# Designing a minibinder against a Methylobacterium DUF937 protein

The surface covered by the binder is mostly helical and hydrophobic, with a short loop on one side and glutamine, threonine and lysine side chains along its borders. It belongs to a DUF937 domain-containing protein from Methylobacterium, and the sequence here may be a single domain.

Target sequence: MSLLDSLGGSLGQMALKALPGIIQQVLPGGLNALLDQLRRSGYESQVNSWLGRGPNEPITADDLQKVLDNEQVRQMAAKLGIPVDQLFPTLAKTLPEAVDHHSPDGSLQVPKA

Starting binder, 75 residues: SPEERRRAQIKEYAALAKPLIKFAERMLKKRPDLPEIARKVKKLKRRFKKHAGNLKMLAAIPLFALILVRQIIDQ

In silico complex, binder last:
């Protein structure tokens, strides 16, 4: 059962809709830049599965941390009062669905900042 | 307009933050063994009230609420 399923239908859908904007406040470049960095770091298969049809391949908190944990992210999380070490487990449980939800035609459809 | 987009985002994040925090509070009523997480939820409520007009800070509230819900589930 995913984290978003645990919230129930209405609340889970609200969270799913808002996730790209929320991610943009913590991660520079938002969801688009995050996916580009994952591709460059060897996680292209996972990214393609989230954008494409069929089941989403999982990603781990450790994998996300290896790719996304840097000084800029740490400084932004600190300014926002978010524990950065807890961010990655939460992203791991939400990112595949968020990408899937916002890519109905196979490409990510989120507003650029 | 940019101002209308900012106001809409503030409303969206507030509308998500309230029920997420309530959801975490309901889970914690069943989990008196988790006082540290309960304290963090209380702090998050105060931050939500304090920063209701600040878009960047307000966007962090739903994210932190999701983090706390995940932590309660993982316990």
């Amino acid at each position: 059962m995913s984290l978003l399923d645990s919230l129930g239908g209405s609340l889970g859908q609200m969270a799913l809709k808002a996730l790209p904007g929320i991610i943009q406040q913590v991660l520079p470049g938002g969801l688009n830049a995050l996916l580009d960095q994952l591709r460059r770091s060897g996680y292209e298969s996972q990214v393609n599965s989230w954008l494409g049809r069929g089941p989403n391949e999982p990603i781990t908190a450790d994998d996300l941390q290896k790719v996304l944990d840097n000084e800029q992210v740490r400084q932004m999380a600190a300014k926002l009062g978010i524990p950065v070490d807890q961010l990655f487990p939460t992203l791991a449980k939400t990112l595949p669905e968020a990408v899937d939800h916002h890519s109905p035609d196979g490409s990510l459809q989120v507003p650029k900042a | 307009s940019p101002e209308e987009r900012r106001r809409a985002q503030i409303k969206e994040y507030a509308a998500l933050a309230k029920p997420l925090i309530k959801f975490a509070e309901r889970m914690l009523k069943k989990r008196p063994d988790l006082p540290e997480i309960a304290r963090k939820v209380k702090k998050l409520k105060r931050r939500f009230k304090k920063h209701a007009g600040n878009l960047k800070m307000l966007a962090a509230i739903p994210l932190f609420a999701l983090i706390l819900v995940r932590q309660i589930i993982d316990q």

Binder helix 1 lies across target L7, L11, M14, A15, A18 and I22. Helix 2 reaches the target backbone at L80 and G81, while helix 3 spans the patch around target I22, I82 and L87 and continues toward K93.

All structures and binding outcomes here are computer predictions, and none has been measured. Each candidate makes substitutions in the incumbent, the best binder so far.

## The central hydrophobic patch and its borders

The first candidate combines E12→R, F23→K and L63→I, and ranks far worse than the starting design. It cannot be placed reliably on the target. Lysine brings charge to target L7 and L11, and isoleucine reshapes a central contact, but the effects cannot be separated.

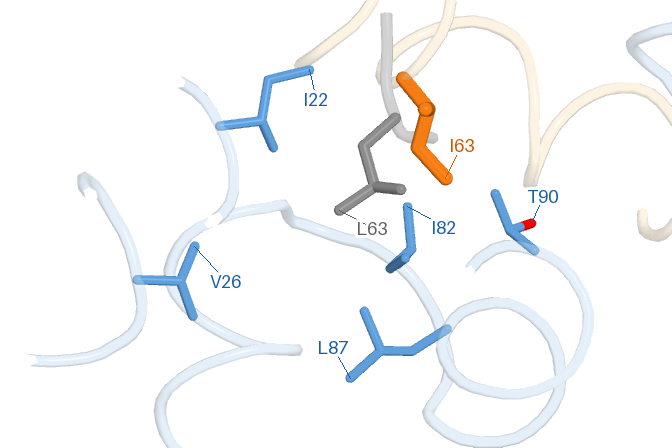
L63→I beside target I22, V26, I82 and L87, with the old side chain gray, the new one orange and target residues blue. Here and below, any dashes link polar atoms that lie close in one sampled model; some don't hold up in repeat predictions, and the text doesn't count them.

F23→H leaves predicted affinity about the same and is not kept. Histidine preserves the contacts with target L7 and L11 and adds a hydrogen bond to the target's S6 backbone, suggesting that a more polar ring can serve here.

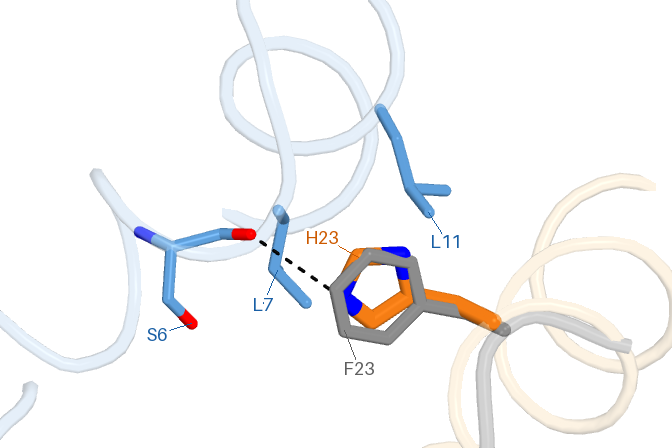
F23→H beside target S6, L7 and L11.

R70→Q also ranks level with the incumbent, which stays. Glutamine retains target L3 and K93 but gives up the hydrogen bonds to Q86 and T90. New hydrophobic contacts from binder L66, I67 and V69 may compensate.

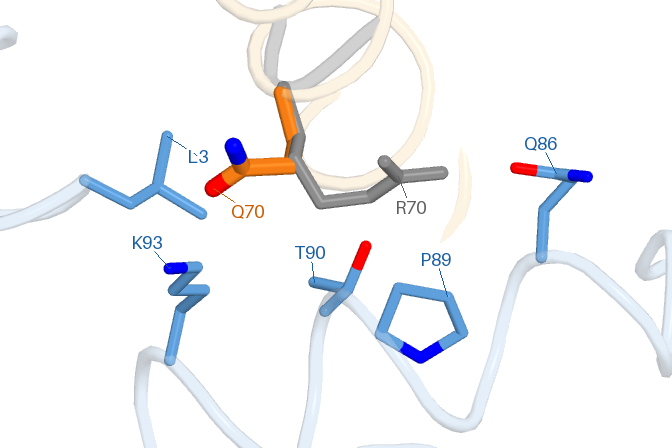
R70→Q among target L3, Q86, P89, T90 and K93.

R47→V is predicted to weaken binding greatly, and no dependable complex emerges. Arginine hydrogen-bonds to the target backbone at L80 and G81. Valine's short, nonpolar side chain cannot do so, which probably removes an anchor.

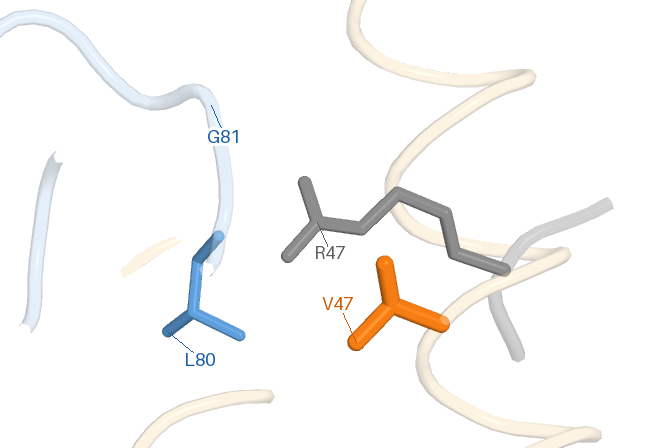
R47→V beside target L80 and G81.

## Helices 1 and 3 across the target face

Together, L16→I, A59→R and F64→Y are strongly disfavored by the calculation. Binder I16 trades target A15 for A18, R59 still meets target Q25, and Y64 keeps target P83 but loses G81. Among other losses, binder R47 no longer hydrogen-bonds to target G81, so disruption near the loop may contribute.

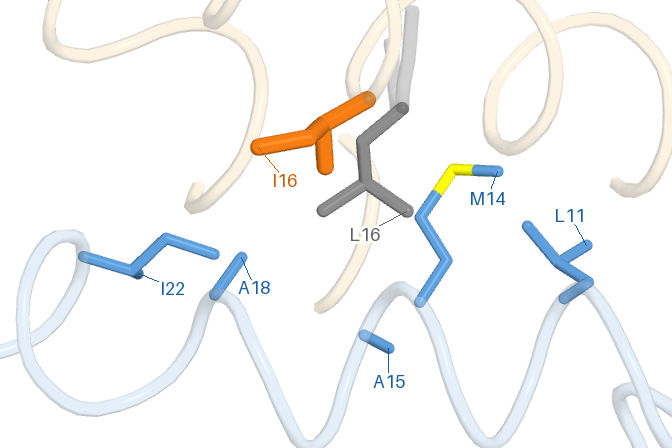
L16→I among target L11, M14, A15, A18 and I22.

With E12→I, A59→E and I73→M, predicted affinity is far lower. In the incumbent, E12 rests on target A18, A59 meets target Q25, and I73 only grazes the surface. The candidate's placement is uncertain, and these modest contacts do not explain the drop.

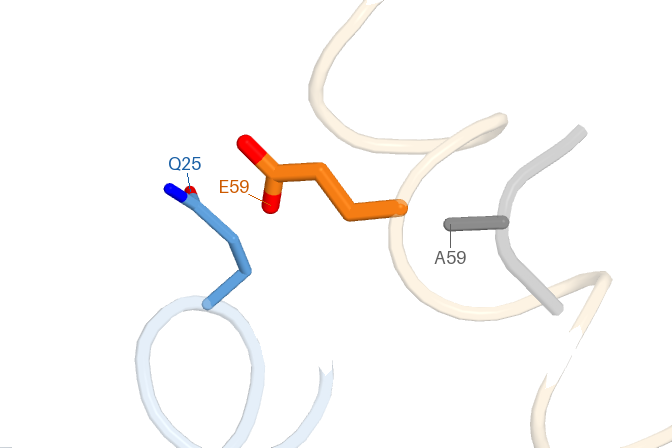
A59→E beside target Q25.

L63→A alone ranks far worse and yields no reliable binding mode. Leucine fits among target I22, V26, I82 and L87, bridging segments distant in sequence. Alanine probably leaves that hydrophobic space unfilled.

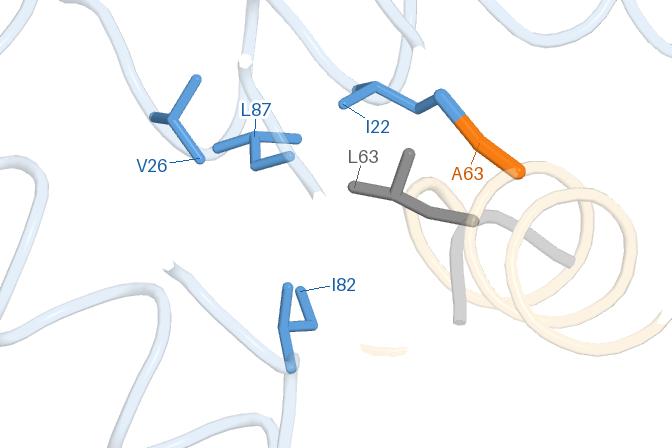
L63→A among target I22, V26, I82 and L87.

The combination K56→W, L66→G and R70→K is predicted to weaken binding sharply, leaving the complex unresolved. Tryptophan adds bulk by target L80, glycine may destabilize helix 3, and lysine may not reproduce arginine's hydrogen bonds. The earlier tolerance of R70→Q points tentatively to the other two substitutions.

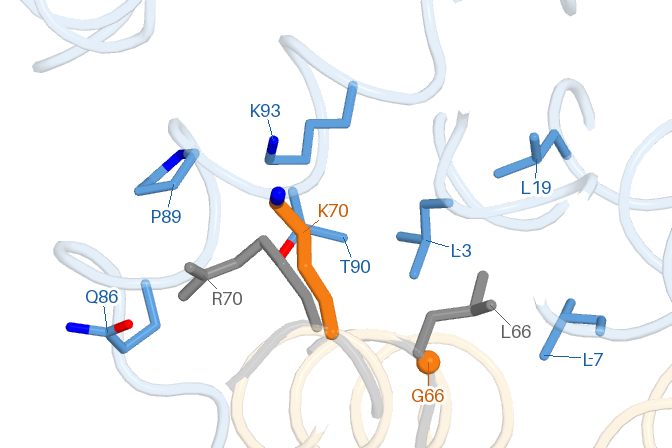
R70→K and L66→G laid onto the incumbent's pose, near target L3, L7, Q86, T90 and K93.

A15→Y, L16→Y and L63→W together rank far below the incumbent, with no trustworthy placement. All introduce large rings. Crowding is plausible where binder L16 meets target M14 and A15, or in the central space that binder L63 fills.

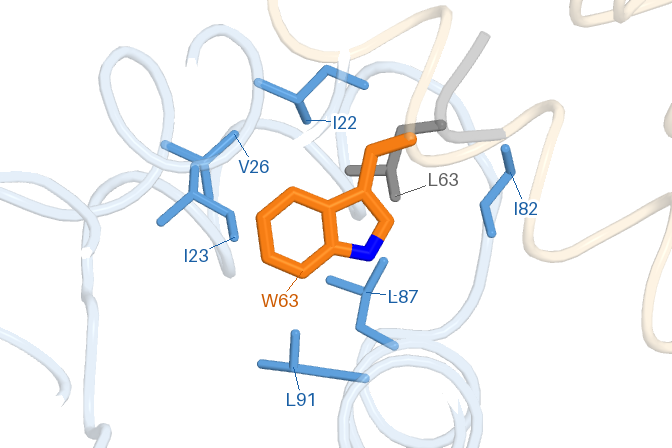
L63→W among target I22, I23, V26, I82, L87 and L91.

For Y13→R, F23→I and K56→Q, predicted affinity is much lower and the bound arrangement is unclear. Helix 1 loses the rings that cover target I22, L7 and L11, a plausible cost, although the change beside target L80 could also matter.

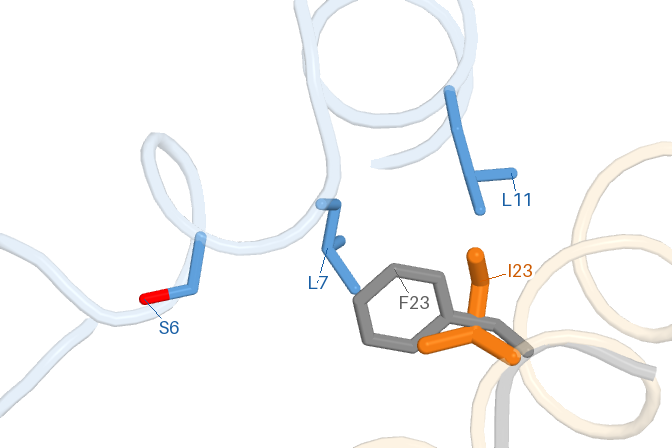
F23→I superimposed on the incumbent's pose, beside target S6, L7 and L11.

## The target loop and the I22 region

F64→T is predicted to strengthen binding, and this candidate becomes the incumbent. Phenylalanine lies against target G81 and P83, whereas threonine only brushes the loop. Meanwhile, binder I67 gains target L87, and binder D74 forms a salt bridge with target K93. The smaller side chain may let helix 3 settle more favorably.

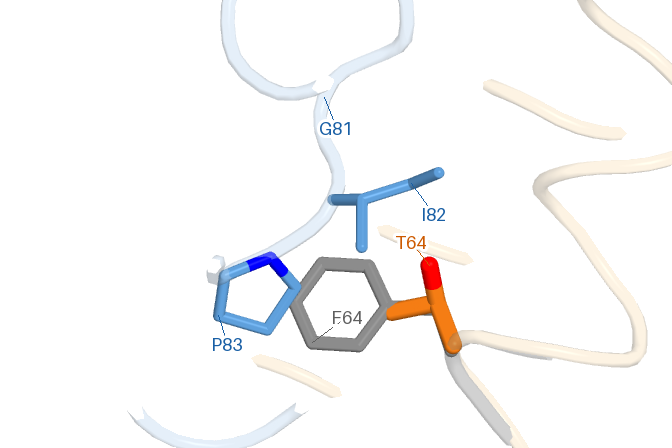
F64→T beside target G81, I82 and P83.

On that background, Y13→W, L20→F and F23→L rank far worse. Tryptophan moves to target Q25, giving up tyrosine's hydrogen bonds to the G21 and I22 backbone. Binder positions 20 and 23 both lose target L7, suggesting that hydrophobicity without the matching shape is insufficient.

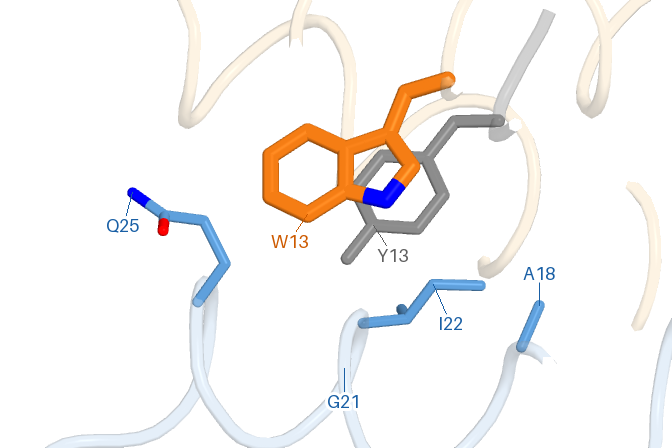
Y13→W near target A18, G21, I22 and Q25.

L63→M is heavily disfavored by the calculation, which finds no convincing complex. The incumbent's leucine contacts target I22 and L87. Methionine is similar in size but unbranched and more flexible, so the site appears sensitive to shape.

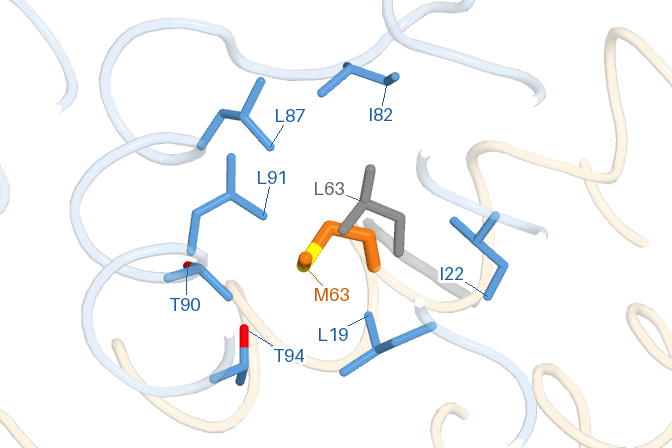
L63→M laid onto the incumbent's pose, among target L19, I22, I82, L87 and L91.

With Y13→F, H51→N and P62→S, predicted affinity is higher, and all three are carried forward. Binder F13 exchanges backbone hydrogen bonds for broader packing across target A18, G21 and I22. Binder S62 keeps target I22 and may relieve proline's constraint on helix 3, while N51 sits in a binder loop with no persistent target contact. No substitution can be credited individually.

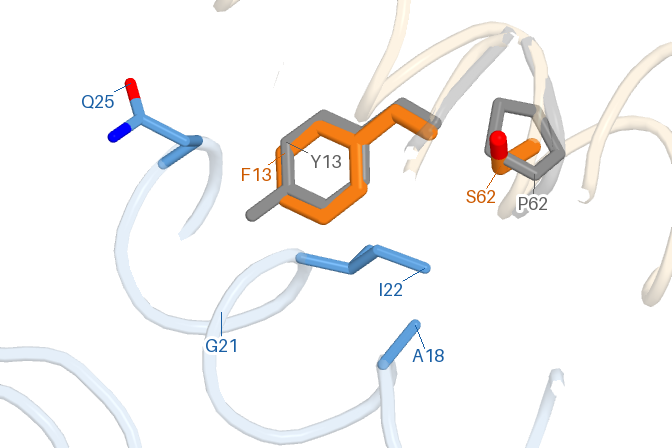
Y13→F and P62→S near target A18, G21, I22 and Q25.

## The surfaces around target L11 and T90

L20→F ranks far worse than this new incumbent. The ring keeps target L7 and L11 and adds A15, but binder E12 and F13 both lose target A18. Extra bulk may push that part of helix 1 away.

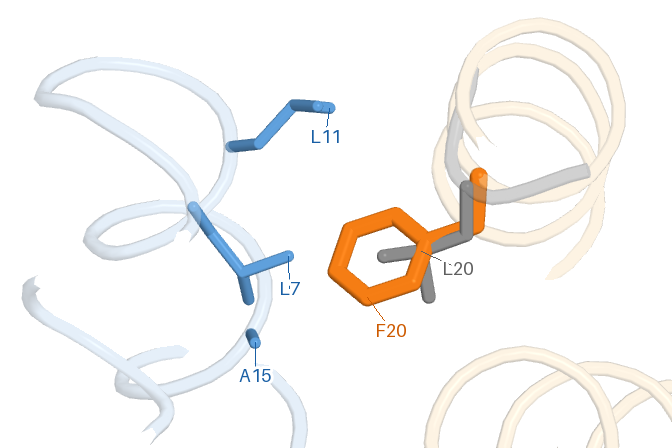
L20→F beside target L7, L11 and A15.

A15→L makes little difference to predicted binding and is not adopted. Either side chain merely skims target M14, consistent with a peripheral position.

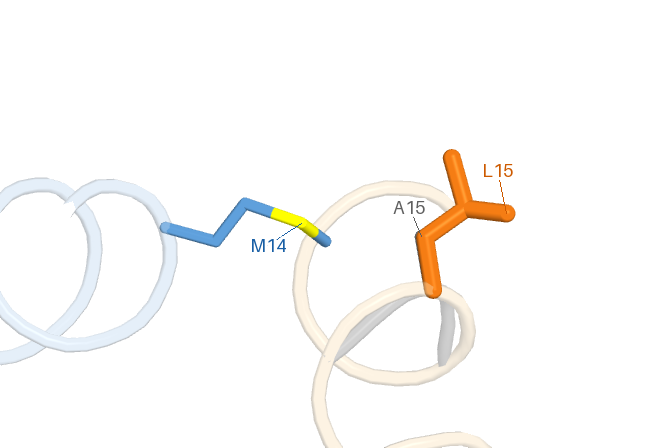
Binder A15→L beside target M14.

F23→I, M57→F and L66→E are together predicted to weaken binding greatly, and no reliable arrangement is found. The original residues contact target L7 and L11, L80, and T90, respectively. Glutamate may bury a charge in largely nonpolar surroundings, though either change of shape could contribute.

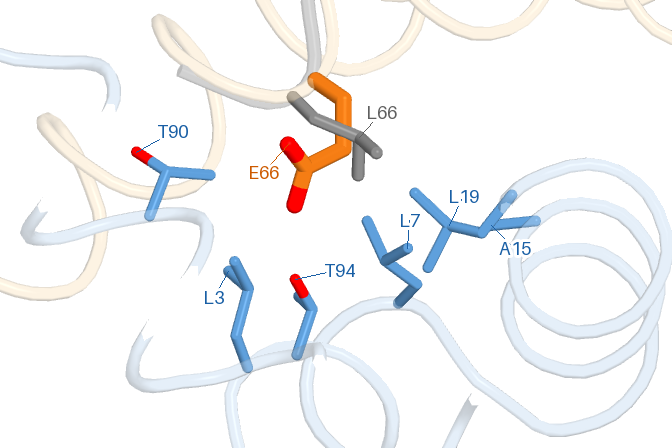
L66→E overlaid on the incumbent's pose, near target L3, L7, L19 and T90.

The candidate with E12→H, F23→R and I67→L is strongly disfavored by the calculation. Binder positions 12 and 67 keep their partners, while R23 hydrogen-bonds to the target's L7 backbone but loses L11. Binder F13 also loses target A18, and R70 its hydrogen bond to target T90. Charge beside the target leucines is one possible cause.

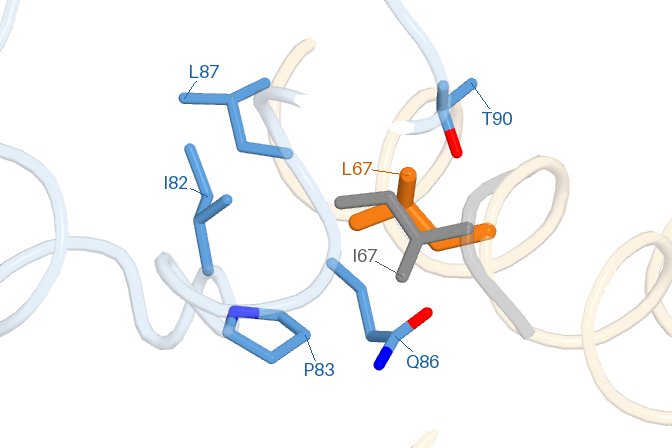
I67→L among target I82, P83, Q86, L87 and T90.

## The whole interface

The best design carries Y13→F, H51→N, P62→S and F64→T. It ranks far better than the start, and its interface is predicted with confidence.

Final sequence: SPEERRRAQIKEFAALAKPLIKFAERMLKKRPDLPEIARKVKKLKRRFKKNAGNLKMLAAISLTALILVRQIIDQ

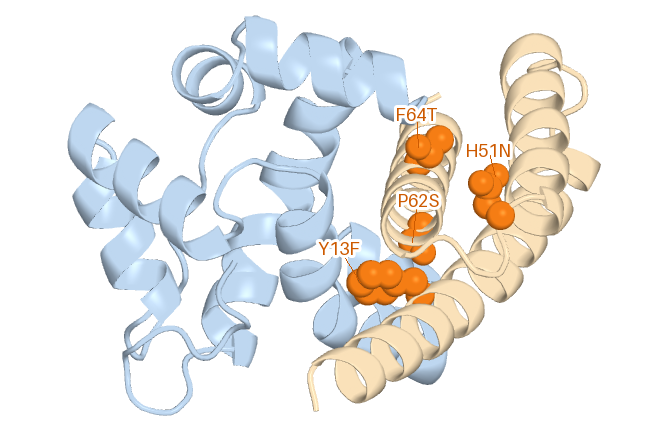
The final complex, with the target pale blue, the binder pale orange and side chains that differ from the start as orange spheres.

The predictions favor leucine at binder position 63, against target I22 and L87, and arginine at 47, reaching the target's L80 and G81 backbone. Beside the target loop, they prefer the smaller threonine to phenylalanine at binder position 64. On helix 1, they favor leucine at 20 and accept phenylalanine or histidine at 23, covering target L7 and L11. Binder F13, N51 and S62 are favored as a set.

Binder L16, L66 and I67 extend the nonpolar face and D74 pairs with target K93, though none is tested alone. Binder position 15 tolerates leucine, and 70 tolerates glutamine.

The predictions argue against shrinking or reshaping binder L63, removing R47's hydrogen bonds, or enlarging L20 to phenylalanine. Less certainly, because the evidence comes from combined substitutions, they also discourage charge at binder positions 23 and 66 and glycine within helix 3.